The target is 3-demethoxyubiquinol 3-hydroxylase from Gammaproteobacteria.

Target sequence: MTPMRNWLDKGIIQFDKLLRVLVPVWPKQSQEDNPAQSLPTTHLNSFEKHQSAAMMRVNLAGEVAAQGLYRGQMLLARKKDLKDYFLHAADEELSHYAWCYQRLKDLDARPSVFNPIWYCGAFMIGLVASMIGDKTSLGFVIATEEQVGQHLAGHLQLLPKDDLQSRAIVAKMYADELSHAEDAFVRGGQRLPREIQQMMHWTAQIMIQASRLI

Starting minibinder sequence: DDLFLLLILAFLYFQLDVLARFLVTQLIRRSSDGDDNPDLRKILKEYTEESKKVFKKAFKKAKKGGADKKTVEEAQKEMTKKFVKLIRKAKKKR

In silico complex, binder last:
């Protein structure tokens, strides 16, 4: 047994303990605006429940990452109106988080084990983007919302047709994400270089595939 | 030159390595004995060896100046495939 290989594992354990202290407790949000509340519960077979759960787990992981990004950006934003913008955006994403979380519970499924990593990674990206400048920070918002929007649109095609509740949640989230991307662009967001967008795409694909499975 | 492509390759490799180790650590901590799980460690070791081979092949090609964006994309897809395989195996052993 070599100490060097066990040191990385020990470091990960200490990192996980630190993450549990640093990652904020997500408050429960009101379900009053949940688009699934007015819809009848339909029976889903075991395969359909697993498919919906996998997609909602991915959606929840995306909301966790968005939450981290906005909170990281907010810390170092210079202008008060921009700081307020990130705070309000983070609050809106808490509703999406709550809808996805409740839907996962209704489907007898759990959030991704990787969510603390997604949060902290996105938080660090937000900090770095904010240190570079407001236009770059808003550029990360545009890139993130566009990738999330593409994925949500794909989920609308793949979700079981009878899963009316999940479909309603995803449809509402998709509309909101389009609005968020437009807001960031109007505020002067600068599109990121193609190389950075490609890195974000590949990272998102890893997050998606991992969160589908666990 | 190909320096940016090398940096992207290294980033993707280390990102996946951190995620793989985090997953195995979480699953070991959640097991009832909380101690050692030889099967999970074996799965992690197999992933590490397979992923390293993919990374080294792409990295060697990039050092020779023969890499492009397609080389990085193919390496990323293959390393992710190995990572997904690790997740599926680890789920069966938890």
């Amino acid at each position: 047994m070599t100490p060097m290989r066990n040191w990385l594992d020990k470091g990960i354990i200490q990192f996980d303990k630190l993450l549990r202290v640093l990652v904020p407790v997500w408050p429960k949000q009101s379900q009053e605006d949940n688009p699934a509340q007015s819809l009848p519960t339909t029976h889903l077979n075991s395969f359909e429940k697993h498919q919906s759960a996998a997609m909602m787990r991915v959606n929840l992981a995306g909301e966790v990452a968005a939450q981290g990004l906005y909170r990281g950006q907010m810390l170092l934003a210079r202008k008060k109106d921009l700081k307020d913008y990130f705070l309000h955006a983070a609050d809106e994403e808490l509703s999406h988080y709550a809808w996805c979380y409740q839907r996962l519970k209704d489907l007898d499924a759990r959030p991704s084990v990787f969510n603390p990593i997604w949060y902290c990674g996105a938080f660090m990206i937000g900090l770095v983007a904010s240190m570079i400048g407001d236009k770059t920070s808003l550029g990360f918002v545009i890139a993130t919302e566009e990738q999330v929007g593409q994925h949500l649109a794909g989920h609308l095609q793949l979700l079981p047709k009878d899963d009316l509740q999940s479909r309603a949640i995803v449809a509402k989230m998709y509309a909101d994400e389009l609005s968020h991307a437009e807001d960031a662009f109007v505020r002067g967001g600068q599109r990121l270089p193609r190389e950075i967008q490609q890195m974000m795409h590949w990272t998102a694909q890893i997050m998606i595939q991992a969160s589908r499975l666990i | 030159d190909d320096l940016f492509l090398l940096l992207i390759l290294a980033f993707l490799y280390f990102q996946l390595d951190v995620l793989a180790r985090f997953l195995v650590t979480q699953l070991i901590r959640r097991s009832s004995d909380g101690d050692d799980n030889p099967d999970l460690r074996k799965i992690l070791k197999e992933y590490t060896e397979e992923s390293k081979k993919v990374f080294k092949k792409a990295f060697k090609k990039a050092k020779k100046g023969g890499a492009d964006k397609k080389t990085v994309e193919e390496a990323q897809k293959e390393m992710t495939k190995k990572f997904v395989k690790l997740i599926r195996k680890a789920k069966k052993k938890r």

All structures and binding effects described here are computed, not observed.

## Step 1: positions 22 and 84

Mutating the binder from F to E at position 22 and V to N at position 84 sends predicted binding sharply downward. Originally, F22 rests on the target's I12, F114 and I117, and V84 on its L213. The variant cannot be placed reliably. Polar groups probably suit these greasy patches poorly, though either mutation could be responsible. Both are dropped.

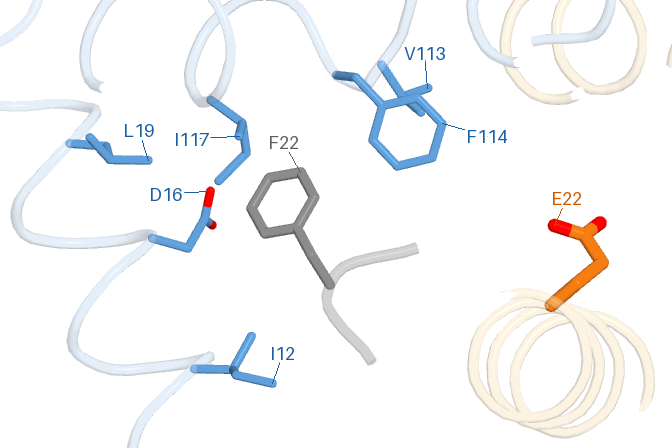
F to E at position 22 near the target's I12, F114 and I117, with the old side chain gray, the new one orange and target residues blue. The close-ups each come from a single predicted structure, whose polar contacts are dashed; the description keeps to bonds found in a majority of the models.

## Step 2: positions 21 and 91

Given R to V at position 21 and K to F at position 91, the binder is expected to bind far worse. R21 only grazes the target's L8 and D9, while K91 hydrogen-bonds to the backbone of target L213 and leans on I214. Phenylalanine's ring cannot supply that bond, but with no dependable model of the variant, the cause stays open. The baseline stands.

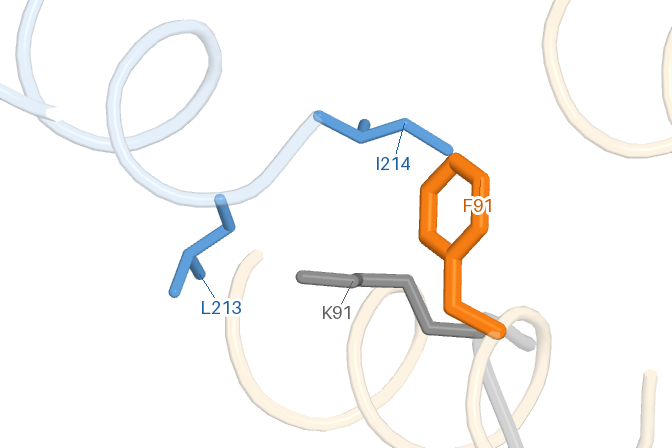
K to F at position 91 beside the target's L213 and I214.

## Step 3: positions 73 and 80

With E to D at position 73 and T to I at position 80, predicted affinity improves on the baseline. Both sit in the binder's third helix. E73 lies against the target's W202, whereas the shorter D73 hydrogen-bonds to it. T80 hardly reaches target I206 and Q209, but the larger, nonpolar I80 packs against both. Either gain could matter, and the pair becomes the baseline.

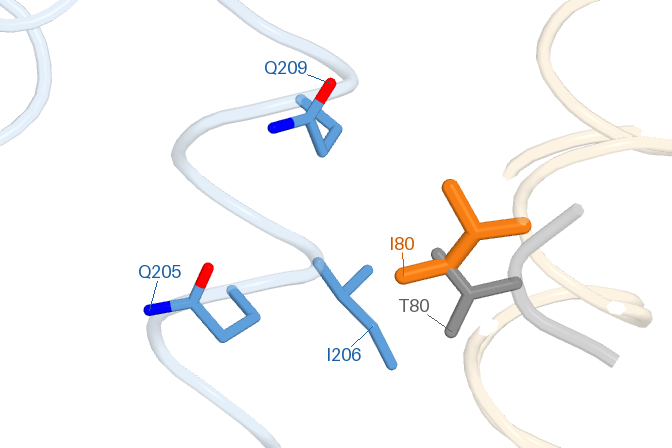
T to I at position 80 with the target's Q205, I206 and Q209.

## Step 4: positions 19 and 21

For L to F at position 19 with R to K at position 21, computed binding falls steeply. L19, in the binder's first helix, nestles against the target's F114, I117 and W118, and R21 lies near the like-charged target R5. No trustworthy pose emerges. A rigid ring may crowd the leucine's site, but the pairing leaves that unproven. Neither is kept.

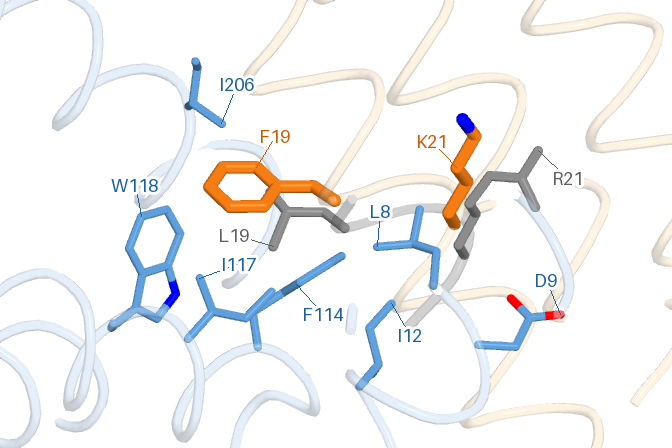
L to F at position 19 and R to K at position 21, with the target's L8, D9, F114, I117 and W118.

## Step 5: position 22

If the binder receives F to Y at position 22, it is predicted to bind better. The ring still packs on the target's I12, F114 and I117, and the added hydroxyl allows hydrogen bonds to target D16 and the backbone of V113. Unlike the glutamate of step 1, tyrosine offers a polar tip while preserving the aromatic surface, which plausibly explains the gain. Y22 is carried forward.

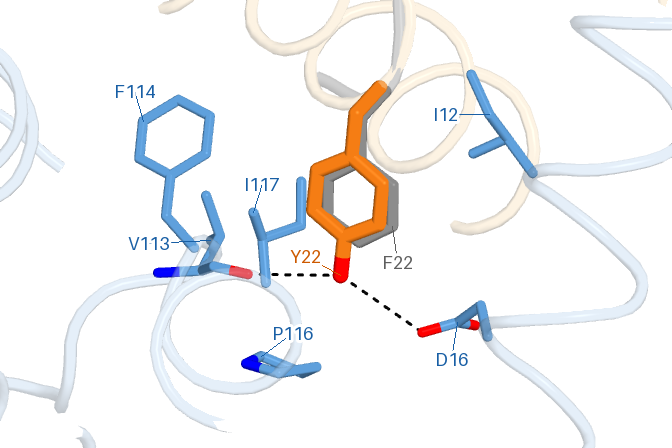
F to Y at position 22 among the target's I12, D16, V113, F114 and I117.

## Step 6: positions 18 and 44

V to F at position 18 with L to V at position 44 lifts modelled affinity above the baseline. V18 has no lasting target contact, but the larger F18 reaches the target's I117. Position 44, in the second helix, stays off the interface, and Y22 loses its bond to target V113. Extra hydrophobic coverage is the likelier explanation, although it is not tested alone. Both mutations stay.

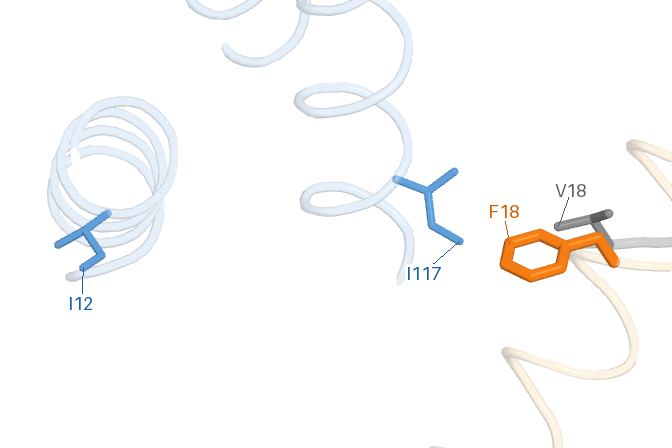
V to F at position 18 near the target's I12 and I117.

## Step 7: position 16

L to V at position 16 drives predicted binding far down. Both side chains touch the target's I206, and the binder even gains contacts elsewhere, so the contacts do not explain the drop. Valine is shorter and less favorable in a helix, which may contribute. L16 remains.

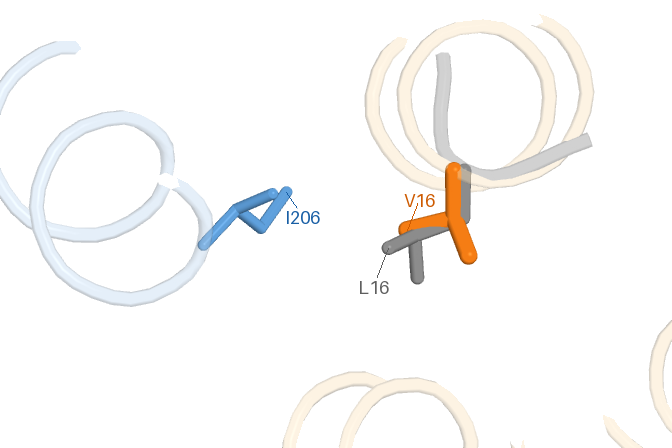
L to V at position 16 beside the target's I206.

## Step 8: positions 18 and 91

With F to L at position 18 and K to F at position 91, the binder is expected to bind much more weakly. In the baseline, F18 covers the target's I117 and K91 bonds to the backbone of target L213. The variant has no reliable placement. F91 also appears in step 2, making it a suspect, but again it has a companion. The baseline is unchanged.

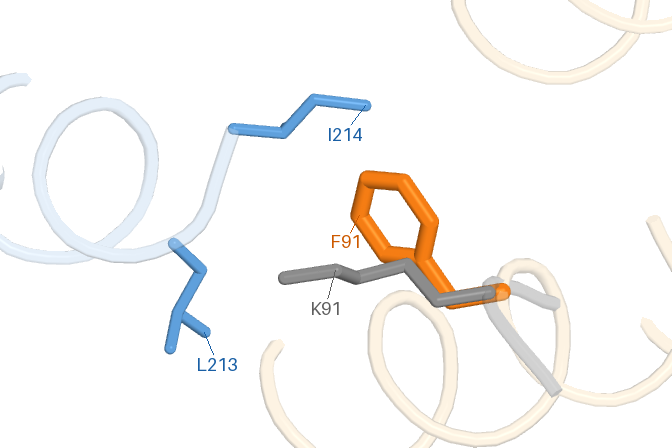
K to F at position 91 next to the target's L213 and I214.

## Step 9: positions 4 and 8

Predicted affinity declines from the baseline with F to D at position 4 and I to W at position 8. F4 lies along the target's E195, whereas D4 makes no stable contact, perhaps because the two acids repel. I8 spans target M199 and W202, but the bulkier W8 retains only M199. Neighboring contacts around that tryptophan also rearrange. Both mutations are discarded.

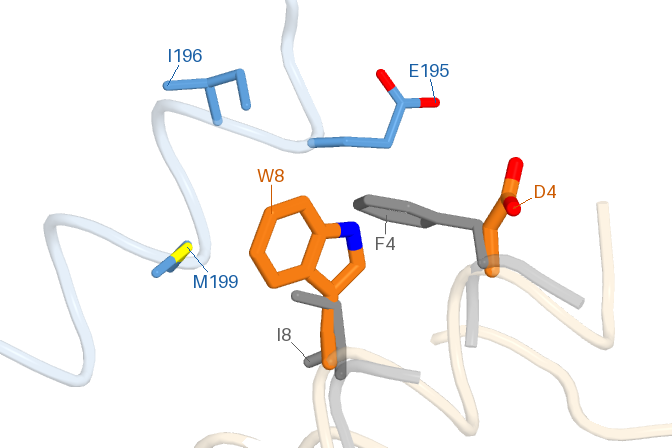
F to D at position 4 and I to W at position 8, with the target's E195, I196 and M199.

## Step 10: positions 88 and 91

R to Y at position 88 with K to I at position 91 leaves computed binding about level. Y88 packs on the target's L213, which R88 only brushes. I91 exchanges lysine's backbone hydrogen bond for nonpolar contact with target L213 and I214. The new packing may offset the lost bond, which evidently is not indispensable. The baseline keeps R88 and K91.

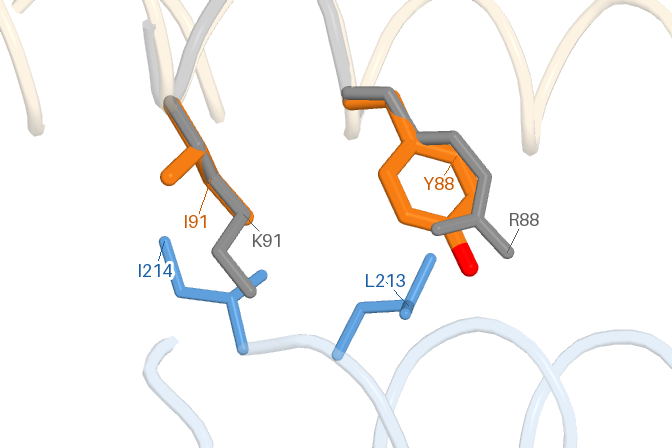
R to Y at position 88 and K to I at position 91 by the target's L213 and I214.

## Step 11: position 80

Given I to Y at position 80, the binder is predicted to bind far worse. Y80 keeps contact with the target's Q209, touches I206 and hydrogen-bonds to the backbone of W202. However, the binder's L19 loses target I117, and its K69 loses Q198 and W202. The large ring may shift the helices at a cost that outweighs its local gains. I80 stays.

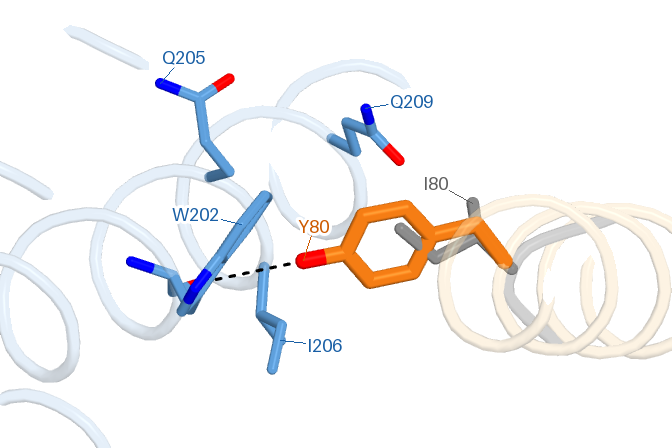
I to Y at position 80 with the target's W202, Q205, I206 and Q209.

## Step 12: position 73

D to W at position 73 puts modelled affinity far below the baseline. D73 both touches and hydrogen-bonds to the target's W202, while the variant yields no credible pose. Tryptophan is much bulkier and cannot accept a hydrogen bond as aspartate does, and either difference might matter. D73 is retained.

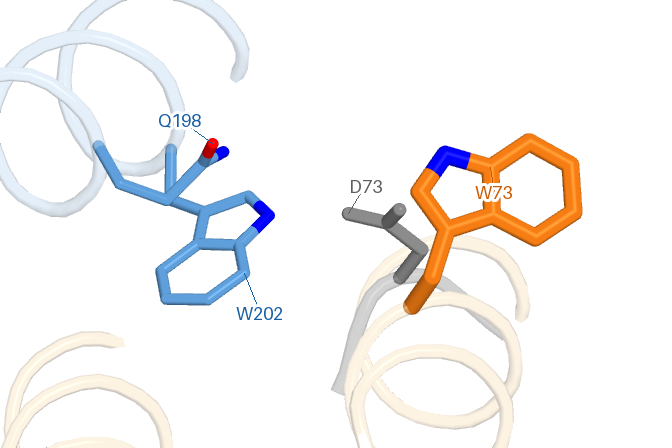
D to W at position 73 near the target's Q198 and W202.

## Step 13: positions 26 and 61

With Q to Y at position 26 and K to A at position 61, predicted binding moves upward. Y26 meets the target's loop residue V113, as Q26 does, but offers it a broader nonpolar face. Position 61, in the second helix, remains away from the target. The binder's I8, F11 and V12's neighborhood aside, contacts with target W202 thin out, including D73's hydrogen bond, while I8, F11 and L12 gain target Q198, M199 and I206 respectively. Credit cannot be divided, and both mutations join the baseline.

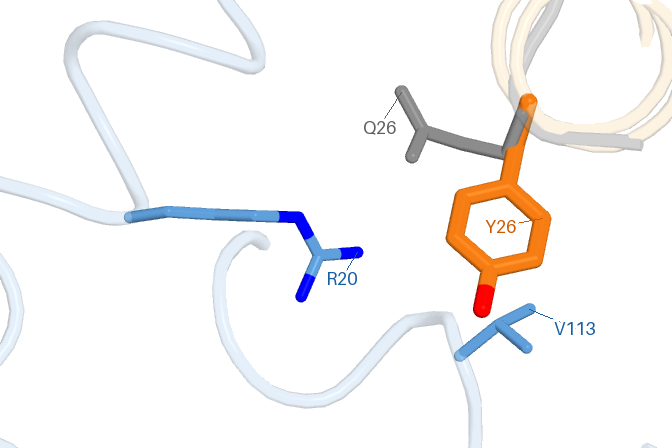
Q to Y at position 26 with the target's R20 and V113.

## Step 14: position 21

If the binder takes R to K at position 21, it is expected to bind far worse. R21 just skims the target's L8 and I12, and K21 has no persistent contact. Farther away, the binder's F83 loses target F114 and its K91 loses I214. The charge is unchanged, and the local contacts hardly explain so large an effect. Position 21 may thus have contributed in steps 2 and 4. R21 stays.

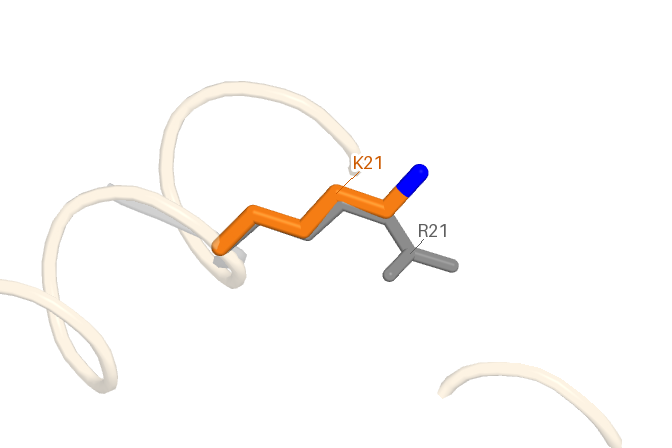
R to K at position 21, with no target residue close enough to be drawn.

## Step 15: position 73

On the current baseline, D to W at position 73 again brings a large decline in predicted affinity. W73 packs on the target's W202, as D73 does, but the binder's L12 loses W202 and its F18 loses target F15. Since this baseline already lacks the aspartate's hydrogen bond, bulk seems the better explanation. The mutation is dropped.

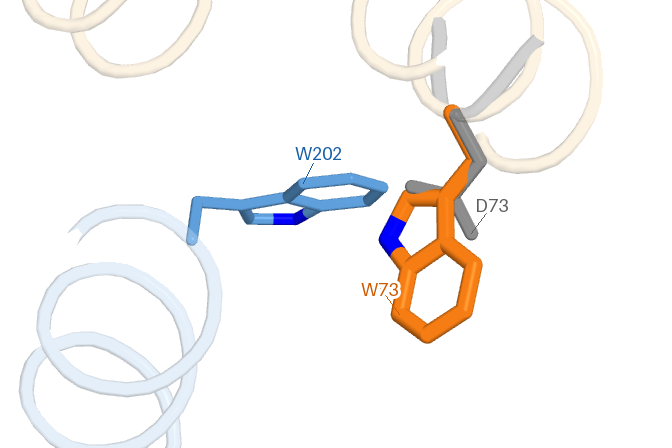
D to W at position 73 against the target's W202.

## Step 16: position 12

L to V at position 12 raises computed binding. L12 touches the target's W202 and I206, while V12 keeps only W202. The binder also loses contacts elsewhere, including R29's salt bridge to target D16 and Q76's hydrogen bond to W202. These losses do not explain the gain, though a smaller side chain might ease crowding. V12 enters the baseline.

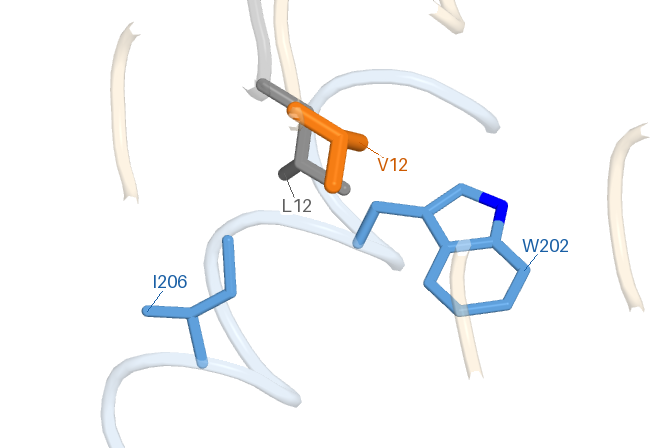
L to V at position 12 with the target's W202 and I206.

## Step 17: position 76

Given Q to I at position 76, the binder is predicted to bind about as before. Both residues lie against the target's W202, suggesting that either a polar or a nonpolar side chain can cover this part of the ring. Q76 is kept.

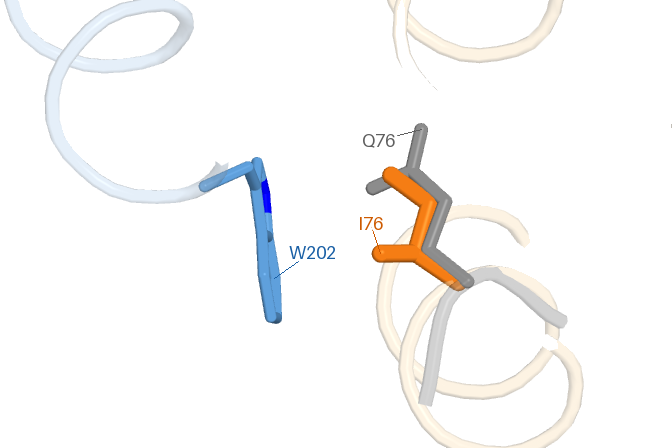
Q to I at position 76 beside the target's W202.

## Step 18: position 29

With R to A at position 29, modelled affinity shows little departure from the baseline. R29 sits near the target's like-charged K17, whereas A29 makes no sustained contact. The binder's R88 gains contact with target L213. Any repulsion removed appears minor, and R29 remains.

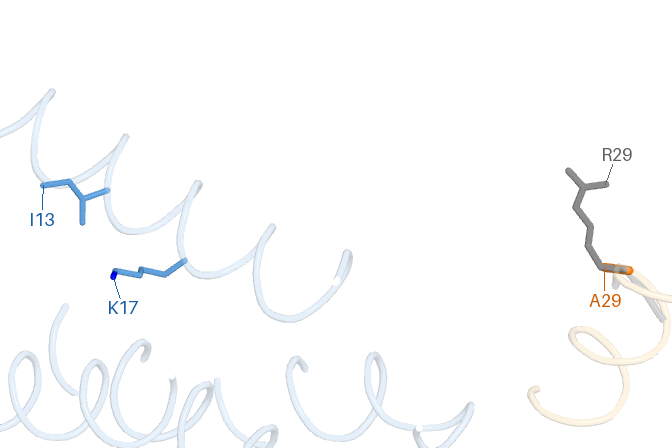
R to A at position 29 near the target's I13 and K17.

## What the predictions favor

The best design is the baseline from step 16, with a confidently modelled interface and far better predicted binding than the start. It carries V12, F18, Y22, Y26, V44, A61, D73 and I80.

Final sequence: DDLFLLLILAFVYFQLDFLARYLVTYLIRRSSDGDDNPDLRKIVKEYTEESKKVFKKAFKAAKKGGADKKTVDEAQKEMIKKFVKLIRKAKKKR

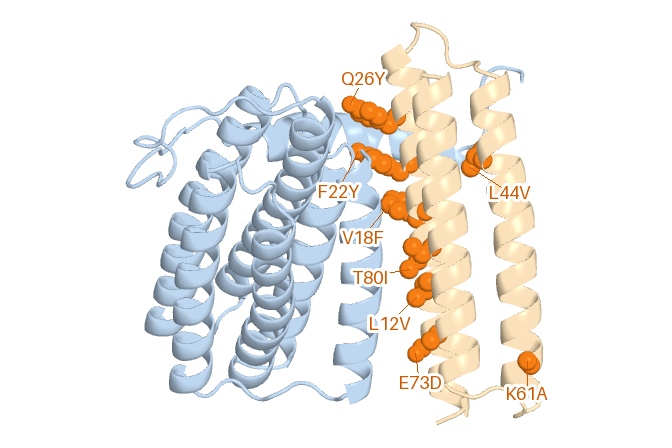
The final complex, with the target pale blue, the binder pale orange and side chains that differ from the start as orange spheres.

The predictions favor a largely hydrophobic face built from the binder's first and third helices. Around the target's I12, V113, F114 and I117, they favor L19 flanked by aromatics at binder positions 18, 22 and 26. The clearest case is Y22, whose hydroxyl also reaches target D16.

Along the target helix bearing M199, W202 and I206, size matters. The binder's F4, I8, V12, L16 and I80 supply nonpolar packing, Q15 hydrogen-bonds to target T203, and position 73 suits a small residue such as aspartate. The binder's V84, I87 and K91 cover the target's end at L213 and I214, while binder positions 29 and 76 tolerate the substitutions tried.

The predictions argue against tryptophan at binder position 73, tyrosine at 80, valine at 16 and replacing R21. Evidence from paired mutations also cautions, less firmly, against acids at 4 and 22, tryptophan at 8, asparagine at 84 and phenylalanine at 19 or 91.